# Designing a minibinder against CheW

The target is the purine-binding chemotaxis protein CheW from a Clostridia bacterium.

Target sequence: MEQFVVFKLGQEEYGLDILKVQEIIRPFKPVKLPNSPDYVLGIIDLREEIIPIIDLKRFLNLGSLAETEETRIIVLKQNEHALGILVDEVEEVLRIDQQKITSSGDFEHNLNKEFIYGIAKVEGRLIVLLDLATVI

Starting binder sequence: SREEERRRGVEALRQALDVVSARYLGKFSGRKIMRLAPALALLFGAALTADEIREMVREHAELFPGLTPEEVVREYEEYIRRR

Predicted starting complex, target first:
Amino acid sequence: MEQFVVFKLGQEEYGLDILKVQEIIRPFKPVKLPNSPDYVLGIIDLREEIIPIIDLKRFLNLGSLAETEETRIIVLKQNEHALGILVDEVEEVLRIDQQKITSSGDFEHNLNKEFIYGIAKVEGRLIVLLDLATVI
Amino acid sequence: SREEERRRGVEALRQALDVVSARYLGKFSGRKIMRLAPALALLFGAALTADEIREMVREHAELFPGLTPEEVVREYEEYIRRR
């Protein structure tokens, strides 16, 4: 695993394995689902696929997202299932050597460790690498 | 309690499937809509029992054409096992 889509939640940088990313799209309004958890924004129809959309910031307990021109949905796919995550901004695709990735167990962070693949330090940047397979 | 929270999630999932059925009946196959149900269950924290799946299949027969309730239970259990 060497390439990651780097994105922002607030001022912090996060990464997802590029092999899990189907596409990145501009937001459009999802169909709301009644009585769903507040991080579930609803569902969208994307080219004959019905995809649930979540506010990733709320899901990870990092606050709420205010939509701007930089806001994006990252569409993740695993097997036959897809999940859209709303993020503040998508920055780049970055190659990260495995040697620069450390276990989340040695990192002081408030995130639920279930979703952390590892932590990377690259050129003075701290990037939290996520694994959302259990949600897809 | 955890069971009360799970049951609220199951009820929210049932309501979500009502919305999906009302919006997408006739546009998408039942199998495509069926794949959404386990994903929403995970997002809602609603671990489904076999009886709840059977009830949902009966209530949403249009989403599961040609499948028995037991076949849907098996597909759900396989989905959960692969995670």
């Amino acid at each position: 695993m060497e390439q990651f889509v780097v994105f922002k939640l607030g001022q912090e940088e996060y990464g997802l394995d590029i092999l899990k990313v189907q596409e990145i799209i501009r937001p459009f309004k999802p169909v709301k689902l009644p009585n769903s958890p507040d991080y579930v924004l609803g569902i969208i129809d994307l080219r004959e696929e019905i995809i649930p959309i979540i506010d990733l910031k709320r899901f990870l307990n990092l606050g709420s997202l205010a939509e701007t021109e930089e806001t994006r949905i990252i569409v993740l796919k695993q097997n036959e299932h897809a999940l859209g995550i709303l993020v503040d901004e998508v920055e780049e695709v970055l190659r990260i050597d495995q040697q620069k990735i450390t276990s989340s167990g040695d990192f002081e962070h408030n995130l639920n460790k279930e979703f952390i693949y590892g932590i990377a330090k690259v050129e003075g940047r701290l990037i939290v690498l996520l694994d959302l397979a259990t949600v897809i | 309690s955890r069971e009360e929270e799970r049951r609220r999630g199951v009820e929210a999932l049932r309501q979500a499937l009502d919305v999906v059925s009302a919006r997408y009946l006739g546009k998408f196959s039942g199998r495509k809509i069926m794949r959404l149900a386990p994903a929403l269950a995970l997002l809602f924290g609603a671990a489904l029992t076999a009886d709840e799946i059977r009830e949902m299949v009966r209530e949403h027969a249009e989403l599961f054409p040609g499948l028995t309730p037991e076949e849907v239970v098996r597909e759900y259990e396989e989905y959960i096992r692969r995670r």

All structures and outcomes here are computed predictions, plausible but untested by experiment.

1. The candidate Phe44Ser gives a large loss of predicted affinity relative to the starting binder. Phe44, in the binder's second helix, rests against the target's Ser36, Pro37 and Val40. Serine holds no lasting contact, and the binder shifts position, suggesting that this loop needs a large ring to cover it. The starting binder remains the working design, the best so far and the basis for the next change.

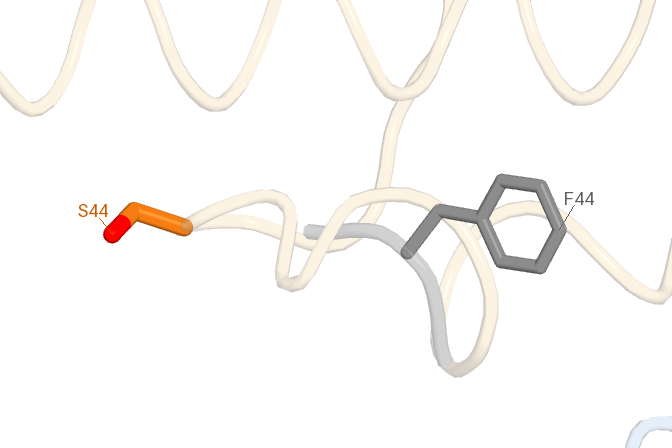
Phe44Ser, with the old binder laid onto the new pose and no target residue near enough to draw; close-ups show old side chains in gray, new ones in orange and target residues in blue. These views use one predicted model apiece and draw its polar contacts as dashes; the description keeps to bonds found in a majority of the models.

2. Put simply, Ala39Val with Leu42Ile is predicted to make the binder stick more tightly. Both lie in the second helix. Valine reaches the target's Pro52 and His81 where alanine had no stable contact, and isoleucine settles against the target's Val135 where leucine only grazed Thr134. Better filling of a largely nonpolar surface probably helps, though neither change can be credited alone. Both enter the working design.

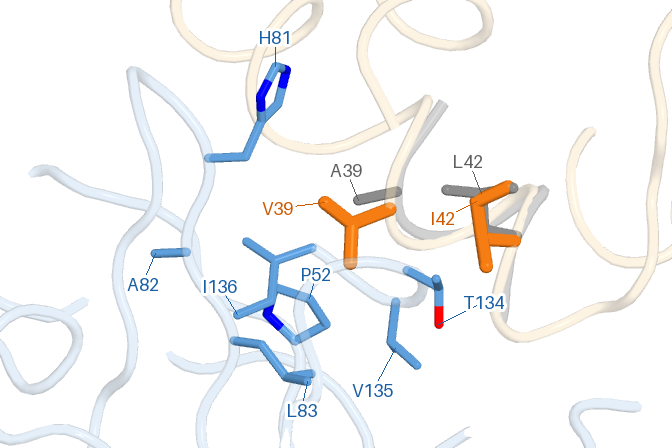
Ala39Val and Leu42Ile near the target's Pro52, His81, Thr134 and Val135.

3. Lys27Arg with Leu40Gln is likely a major setback. The binder's loop residue Lys27 forms a salt bridge with the target's Asp45, while its Leu40 lies against the target's Leu33 and Pro52. The candidate cannot be placed reliably on the target. Since arginine keeps the charge, a polar amide in a hydrophobic site is the stronger suspect. Neither change is kept.

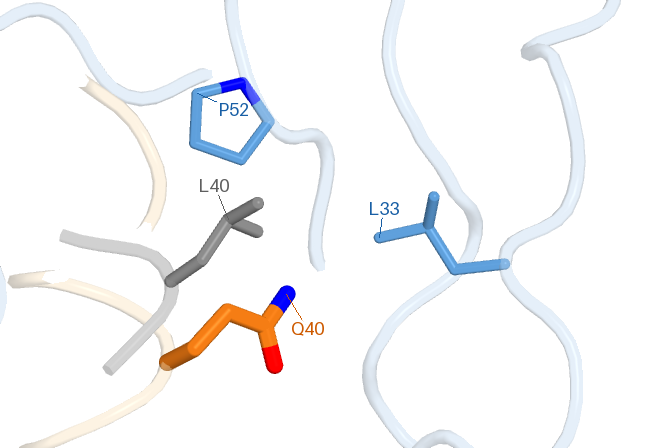
Leu40Gln with the target's Leu33 and Pro52.

4. Binding to the target under Val19Ala is predicted to be impaired. Val19, in the binder's first helix, covers the target's Leu33 and Pro34, whereas alanine reaches only Pro34. The shorter side chain presumably leaves the leucine less well buried, and contacts gained elsewhere do not compensate. Valine stays.

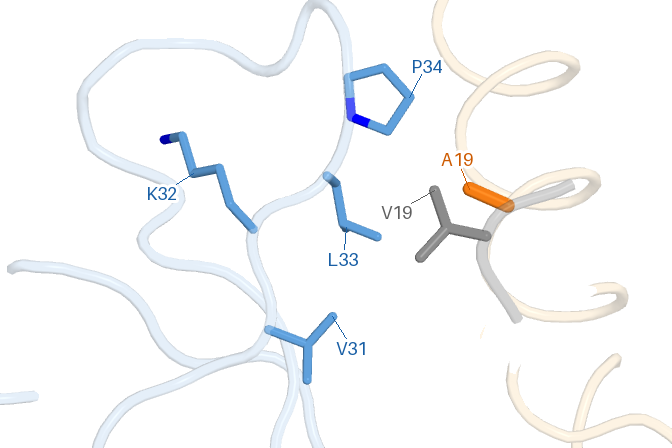
Val19Ala beside the target's Leu33 and Pro34.

5. The Phe44Tyr candidate should bind the target more tightly than the working design. Tyrosine keeps the ring against the target's Ser36, Pro37 and Val40, and its hydroxyl shows no new hydrogen bond. Elsewhere, the binder's Tyr24 regains the target's Ile43, while the binder's Leu40 loses its contacts. The contacts offer no clear reason for the gain. Tyr44 is carried forward.

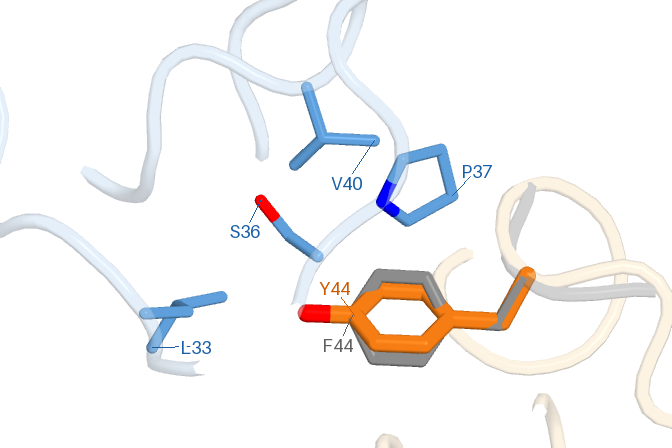
Phe44Tyr with the target's Leu33, Ser36, Pro37 and Val40.

6. The candidate Arg35Ala with Leu36Ile gives a loss of predicted affinity. In the binder's second helix, Arg35 pairs with the target's Glu49 and lies along Glu80; alanine offers only a backbone hydrogen bond to the target's His81. Isoleucine retains leucine's packing on the target's Ile50 and Pro52 and adds Ile43. Removing a positive charge from this acidic region is therefore the likelier cost. The pair is dropped.

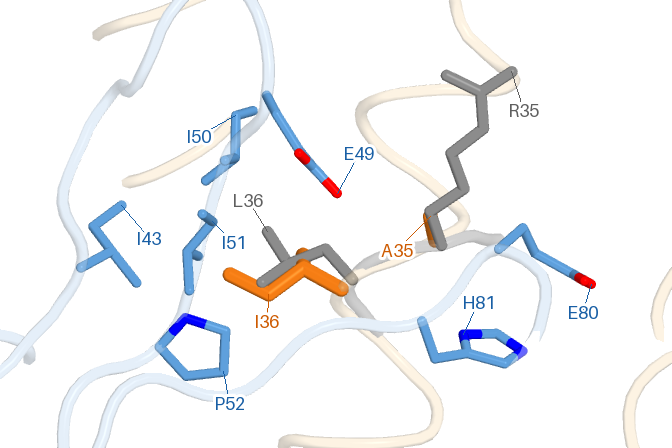
Arg35Ala and Leu36Ile among the target's Ile43, Glu49, Ile50, Pro52, Glu80 and His81.

7. Put simply, Arg23Phe with Tyr44Trp is expected to make the binder stick much less tightly. In the first helix, phenylalanine meets the target's Val31 just as arginine did. Tryptophan keeps the target's Ser36 and Pro37 but trades Val40 for Leu33 and a hydrogen bond to the Asn35 backbone. The larger ring may fit poorly, or the lost arginine may matter; the contacts do not decide. The working design stands.

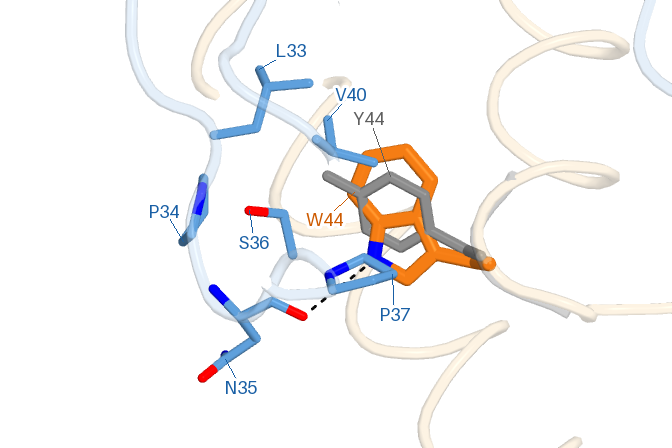
Tyr44Trp beside the target's loop from Leu33 to Val40.

8. Lys32Tyr with Arg83Thr is likely a large step backward. The binder's Lys32, in the second helix, hydrogen bonds to the backbone of the target's Glu48; tyrosine instead lies on Glu49 and Ile50 and bonds to the Ile50 backbone. At the binder's C-terminus, threonine loses arginine's hydrogen bond to the target's Thr134. The binder's Val39 and Ile42 also slip off the target's Pro52 and Val135. Lost charge and looser packing may both contribute, and neither change is retained.

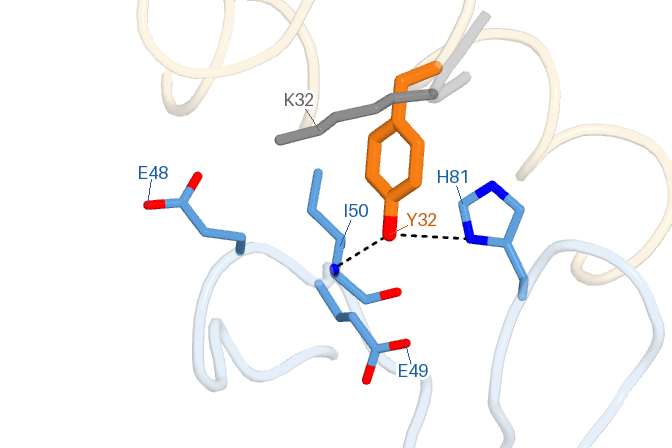
Lys32Tyr near the target's Glu48, Glu49, Ile50 and His81.

9. Binding under Ala12Lys, Lys32Arg, Arg35Val and Leu36Val together is modelled as weaker. The binder's Lys12, in the first helix, still touches the target's Asn35, and its Val36 still covers Ile50 and Pro52. Its Arg32 even adds a salt bridge to the target's Glu48. Valine at position 35, however, meets the target's Glu80 and His81 without replacing the salt bridge to Glu49. As in candidate 6, losing Arg35 is a plausible cause, although position 36 changes both times. All are discarded.

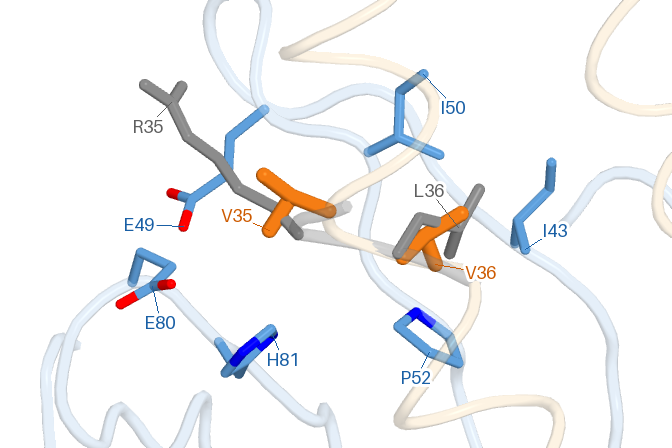
Arg35Val and Leu36Val with the target's Glu49, Ile50, Pro52, Glu80 and His81.

10. The candidate with Leu43Val and Tyr44Val should bind far less tightly than the working design. Leu43, in the binder's second helix, reaches the target's Pro52, Ile54 and Val135. Valine keeps the backbone hydrogen bond to the target's Tyr39 but packs only on Val40. The binder's new Val44 retains only the target's Pro37. Hydrophobic character alone seems insufficient when the side chains are this short, and the working design is unchanged.

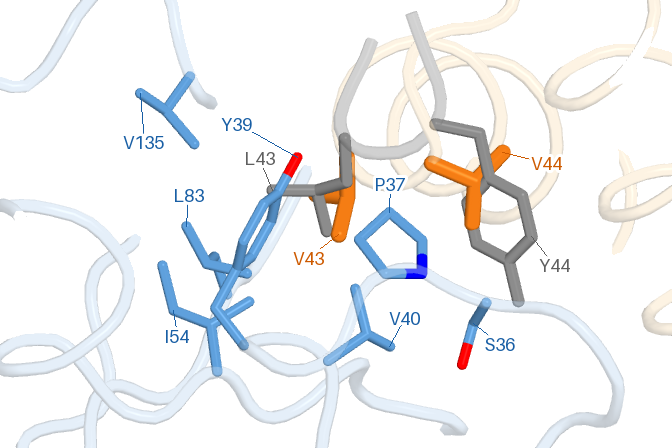
Leu43Val and Tyr44Val near the target's Pro37, Tyr39, Val40, Ile54 and Val135.

11. The candidate Lys32Glu with Val39Ile lowers predicted affinity. Glutamate gives up the lysine's hydrogen bond and brings negative charge toward the target's Glu48 and Glu49. Isoleucine keeps the target's His81 but loses Pro52, and the binder's Ile42 leaves the target's Val135. Charge repulsion, a poorer fit or both could account for the result. Neither change is adopted.

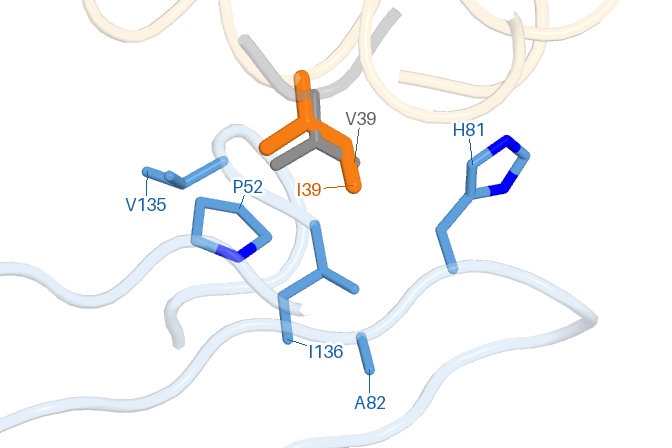
Val39Ile with the target's Pro52, His81 and Val135.

12. Put simply, Val20Ile, Leu25Pro, Gly45Arg and Arg83Gln together are predicted to make the binder stick more tightly. In the first helix, isoleucine packs on the target's Ile43, which valine only brushed. In the binder's loops, position 25 stays off the interface, Arg45 makes a faint new contact with the target's Tyr39, and Gln83 exchanges arginine's hydrogen bond to the target's Thr134 for light contacts nearby. The binder's Leu40 also recovers the target's Leu33. Added hydrophobic packing is a reasonable explanation, but no change is isolated. All join the working design.

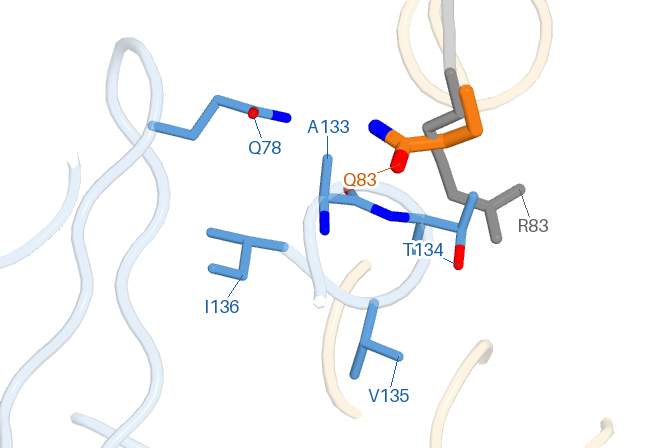
Arg83Gln near the target's Gln78 and Ala133 to Ile136.

13. Leu43Lys is likely a severe setback. The leucine sits among the target's Tyr39, Pro52, Ile54 and Val135, with its backbone hydrogen bonded to Tyr39. Lysine keeps none of this, the binder moves, and its Tyr44 leaves the target's Ser36 and Pro37. Burying a charge in such a nonpolar site is probably too costly. Leucine stays.

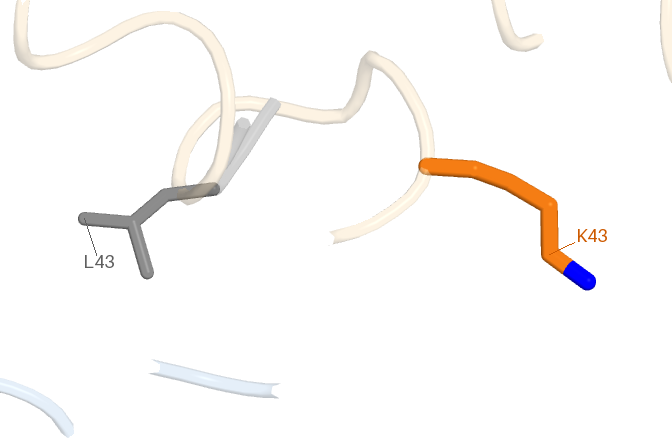
Leu43Lys, with the old binder laid onto the new pose and no target residue close enough to show.

14. Binding to the target under Ala12Asp with Phe28Tyr is predicted to be greatly impaired. Aspartate touches the target's Asn35 as alanine did. The binder's loop residue Phe28 spreads over the target's Asp45, Glu48, Glu49 and Ile50; tyrosine hydrogen bonds to Asp45 but leaves Glu49. These modest differences hardly explain so large an effect, though stripping water from the new polar groups may carry a cost. Both changes are set aside.

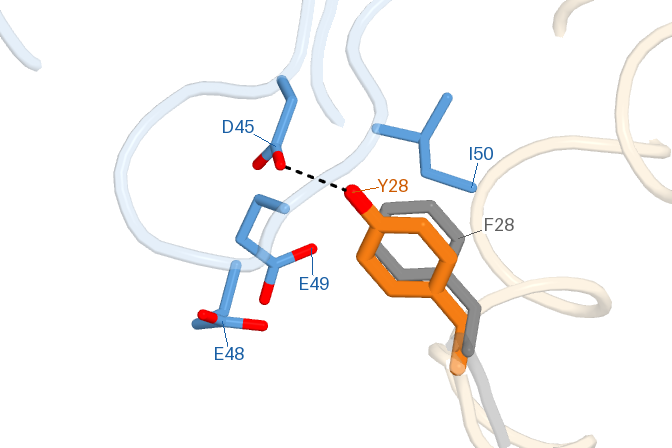
Phe28Tyr with the target's Asp45, Glu48, Glu49 and Ile50.

15. The Leu43Pro candidate should bind much less tightly than the working design. Proline holds none of leucine's contacts, the binder is displaced, and its Arg35 parts from the target's Glu49 and Glu80. Proline may distort the helix, but it also shares with valine and lysine a failure to fill the leucine's site. The change is not kept.

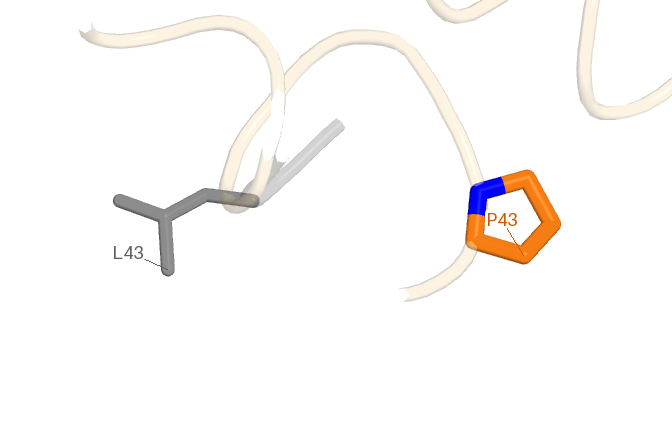
Leu43Pro, with the old binder overlaid on the new pose and no target residue within drawing range.

16. The candidate combining Ile20Thr, Lys27His, Met34Arg and Leu40Asp shows a steep loss of predicted affinity, and no dependable bound structure emerges. The binder's Ile20 and Leu40 had covered the target's Ile43 and Leu33, and its Lys27 had paired with Asp45 and Glu48. Its Met34, in the second helix, had only skimmed the target's His81. Polar groups at hydrophobic contacts and the loss of a reliable positive charge could each do harm. As in candidate 3, positions 27 and 40 change together, so their roles remain entangled. Nothing is carried forward.

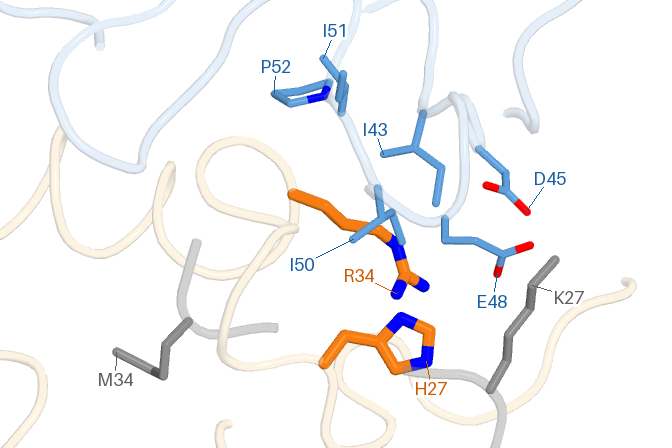
Lys27His and Met34Arg, with the candidate laid onto the earlier pose, near the target's Asp45, Glu48, Ile50 and Pro52.

17. Put simply, Ala12Asn with Met34Asn is expected to make the binder stick less tightly. Asn12 keeps alanine's contact with the target's Asn35 and adds a hydrogen bond to its backbone. The binder's Asn34 replaces a glancing contact with a backbone hydrogen bond to the target's His81. However, the binder's Tyr44 loses the target's Val40, as in the other candidates that replace Ala12. That slippage, or asparagine's weak preference for helices, may outweigh the new bonds. The working design is retained.

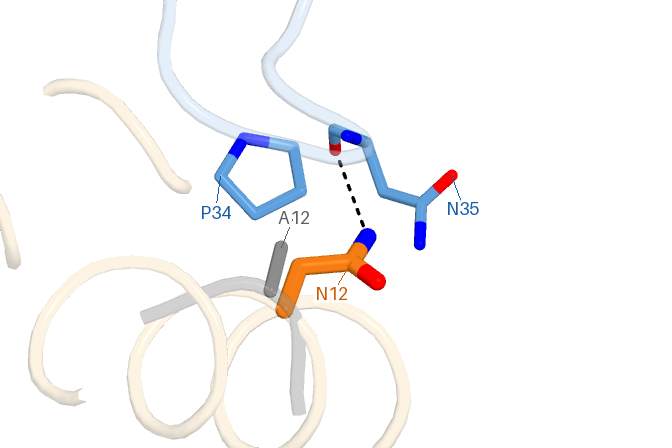
Ala12Asn beside the target's Pro34 and Asn35.

18. Arg45Lys is likely to make little difference. Both side chains are long and positive, and from this binder loop each only brushes the target's Tyr39. Such a peripheral position apparently does not distinguish between them. Arginine stays.

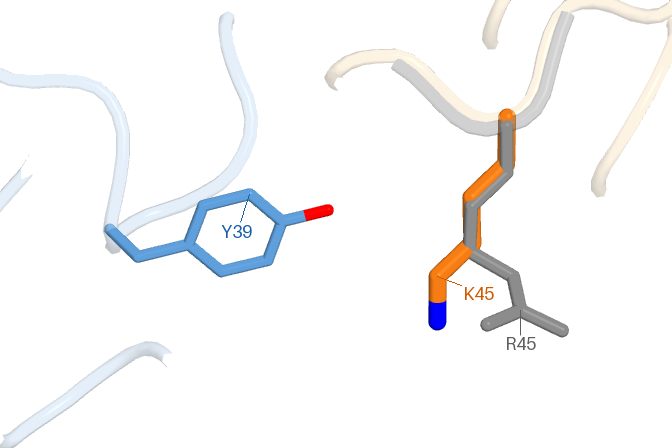
Arg45Lys with the target's Tyr39.

19. Binding under Phe28Leu with Leu43Glu is predicted to be severely weakened, and the model finds no trustworthy arrangement of the complex. Leucine removes the ring that covered the target's Asp45 and Glu48 to Ile50, while glutamate directs a charge at its Pro52, Ile54 and Val135. Given candidate 13, the charge may be damaging enough by itself, leaving the effect of Phe28Leu unknown. Neither change is kept.

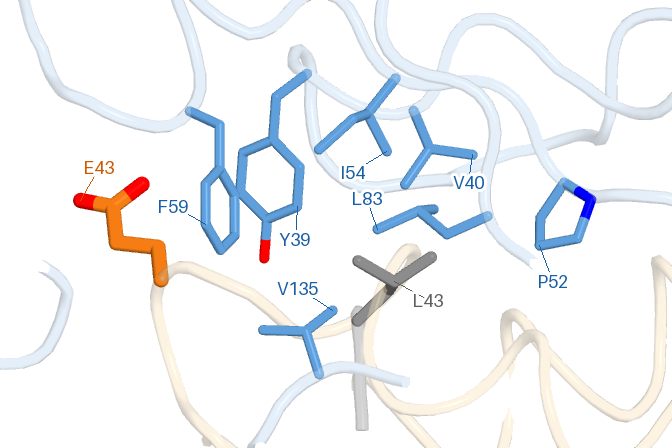
Leu43Glu, with the candidate laid onto the earlier pose, near the target's Tyr39, Pro52, Ile54 and Val135.

The best design overall is candidate 12, which carries Val20Ile, Leu25Pro, Ala39Val, Leu42Ile, Phe44Tyr, Gly45Arg and Arg83Gln. Its interface is modelled with confidence, and it is predicted to bind far better than the starting binder.

Final binder sequence: SREEERRRGVEALRQALDVISARYPGKFSGRKIMRLAPVLAILYRAALTADEIREMVREHAELFPGLTPEEVVREYEEYIRRQ

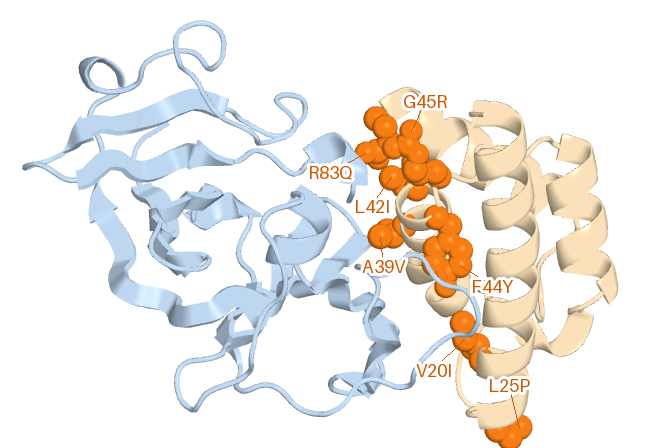
The final complex, with the target in pale blue, the binder in pale orange and the side chains that differ from the start as orange spheres.

The predictions favor a binder whose second helix closely fits the target's hydrophobic surface. The clearest preferences are leucine at binder position 43, against the target's Pro52, Ile54 and Val135, and an aromatic ring at 44, preferably tyrosine, over the target's Ser36, Pro37 and Val40. Binder Val19 helps cover the target's Leu33 and Pro34. Evidence from combined changes also supports aliphatic side chains at binder positions 20, 36, 39, 40 and 42.

Along the target's acidic stretch of Asp45, Glu48 and Glu49, with Glu80 nearby, the predictions favor keeping the binder's positive Lys27, Lys32 and Arg35 and the ring of Phe28, though none is tested alone. Binder position 45 accepts either arginine or lysine.

The changes to avoid are shorter side chains at binder positions 19, 43 and 44, a charge or proline at 43, and probably polar groups at 40 or a negative charge at 32. Candidates that gain a hydrogen bond or salt bridge repeatedly fare worse when they also give up existing contacts, so the predictions favor preserving hydrophobic fit and charge pairing before adding new bonds.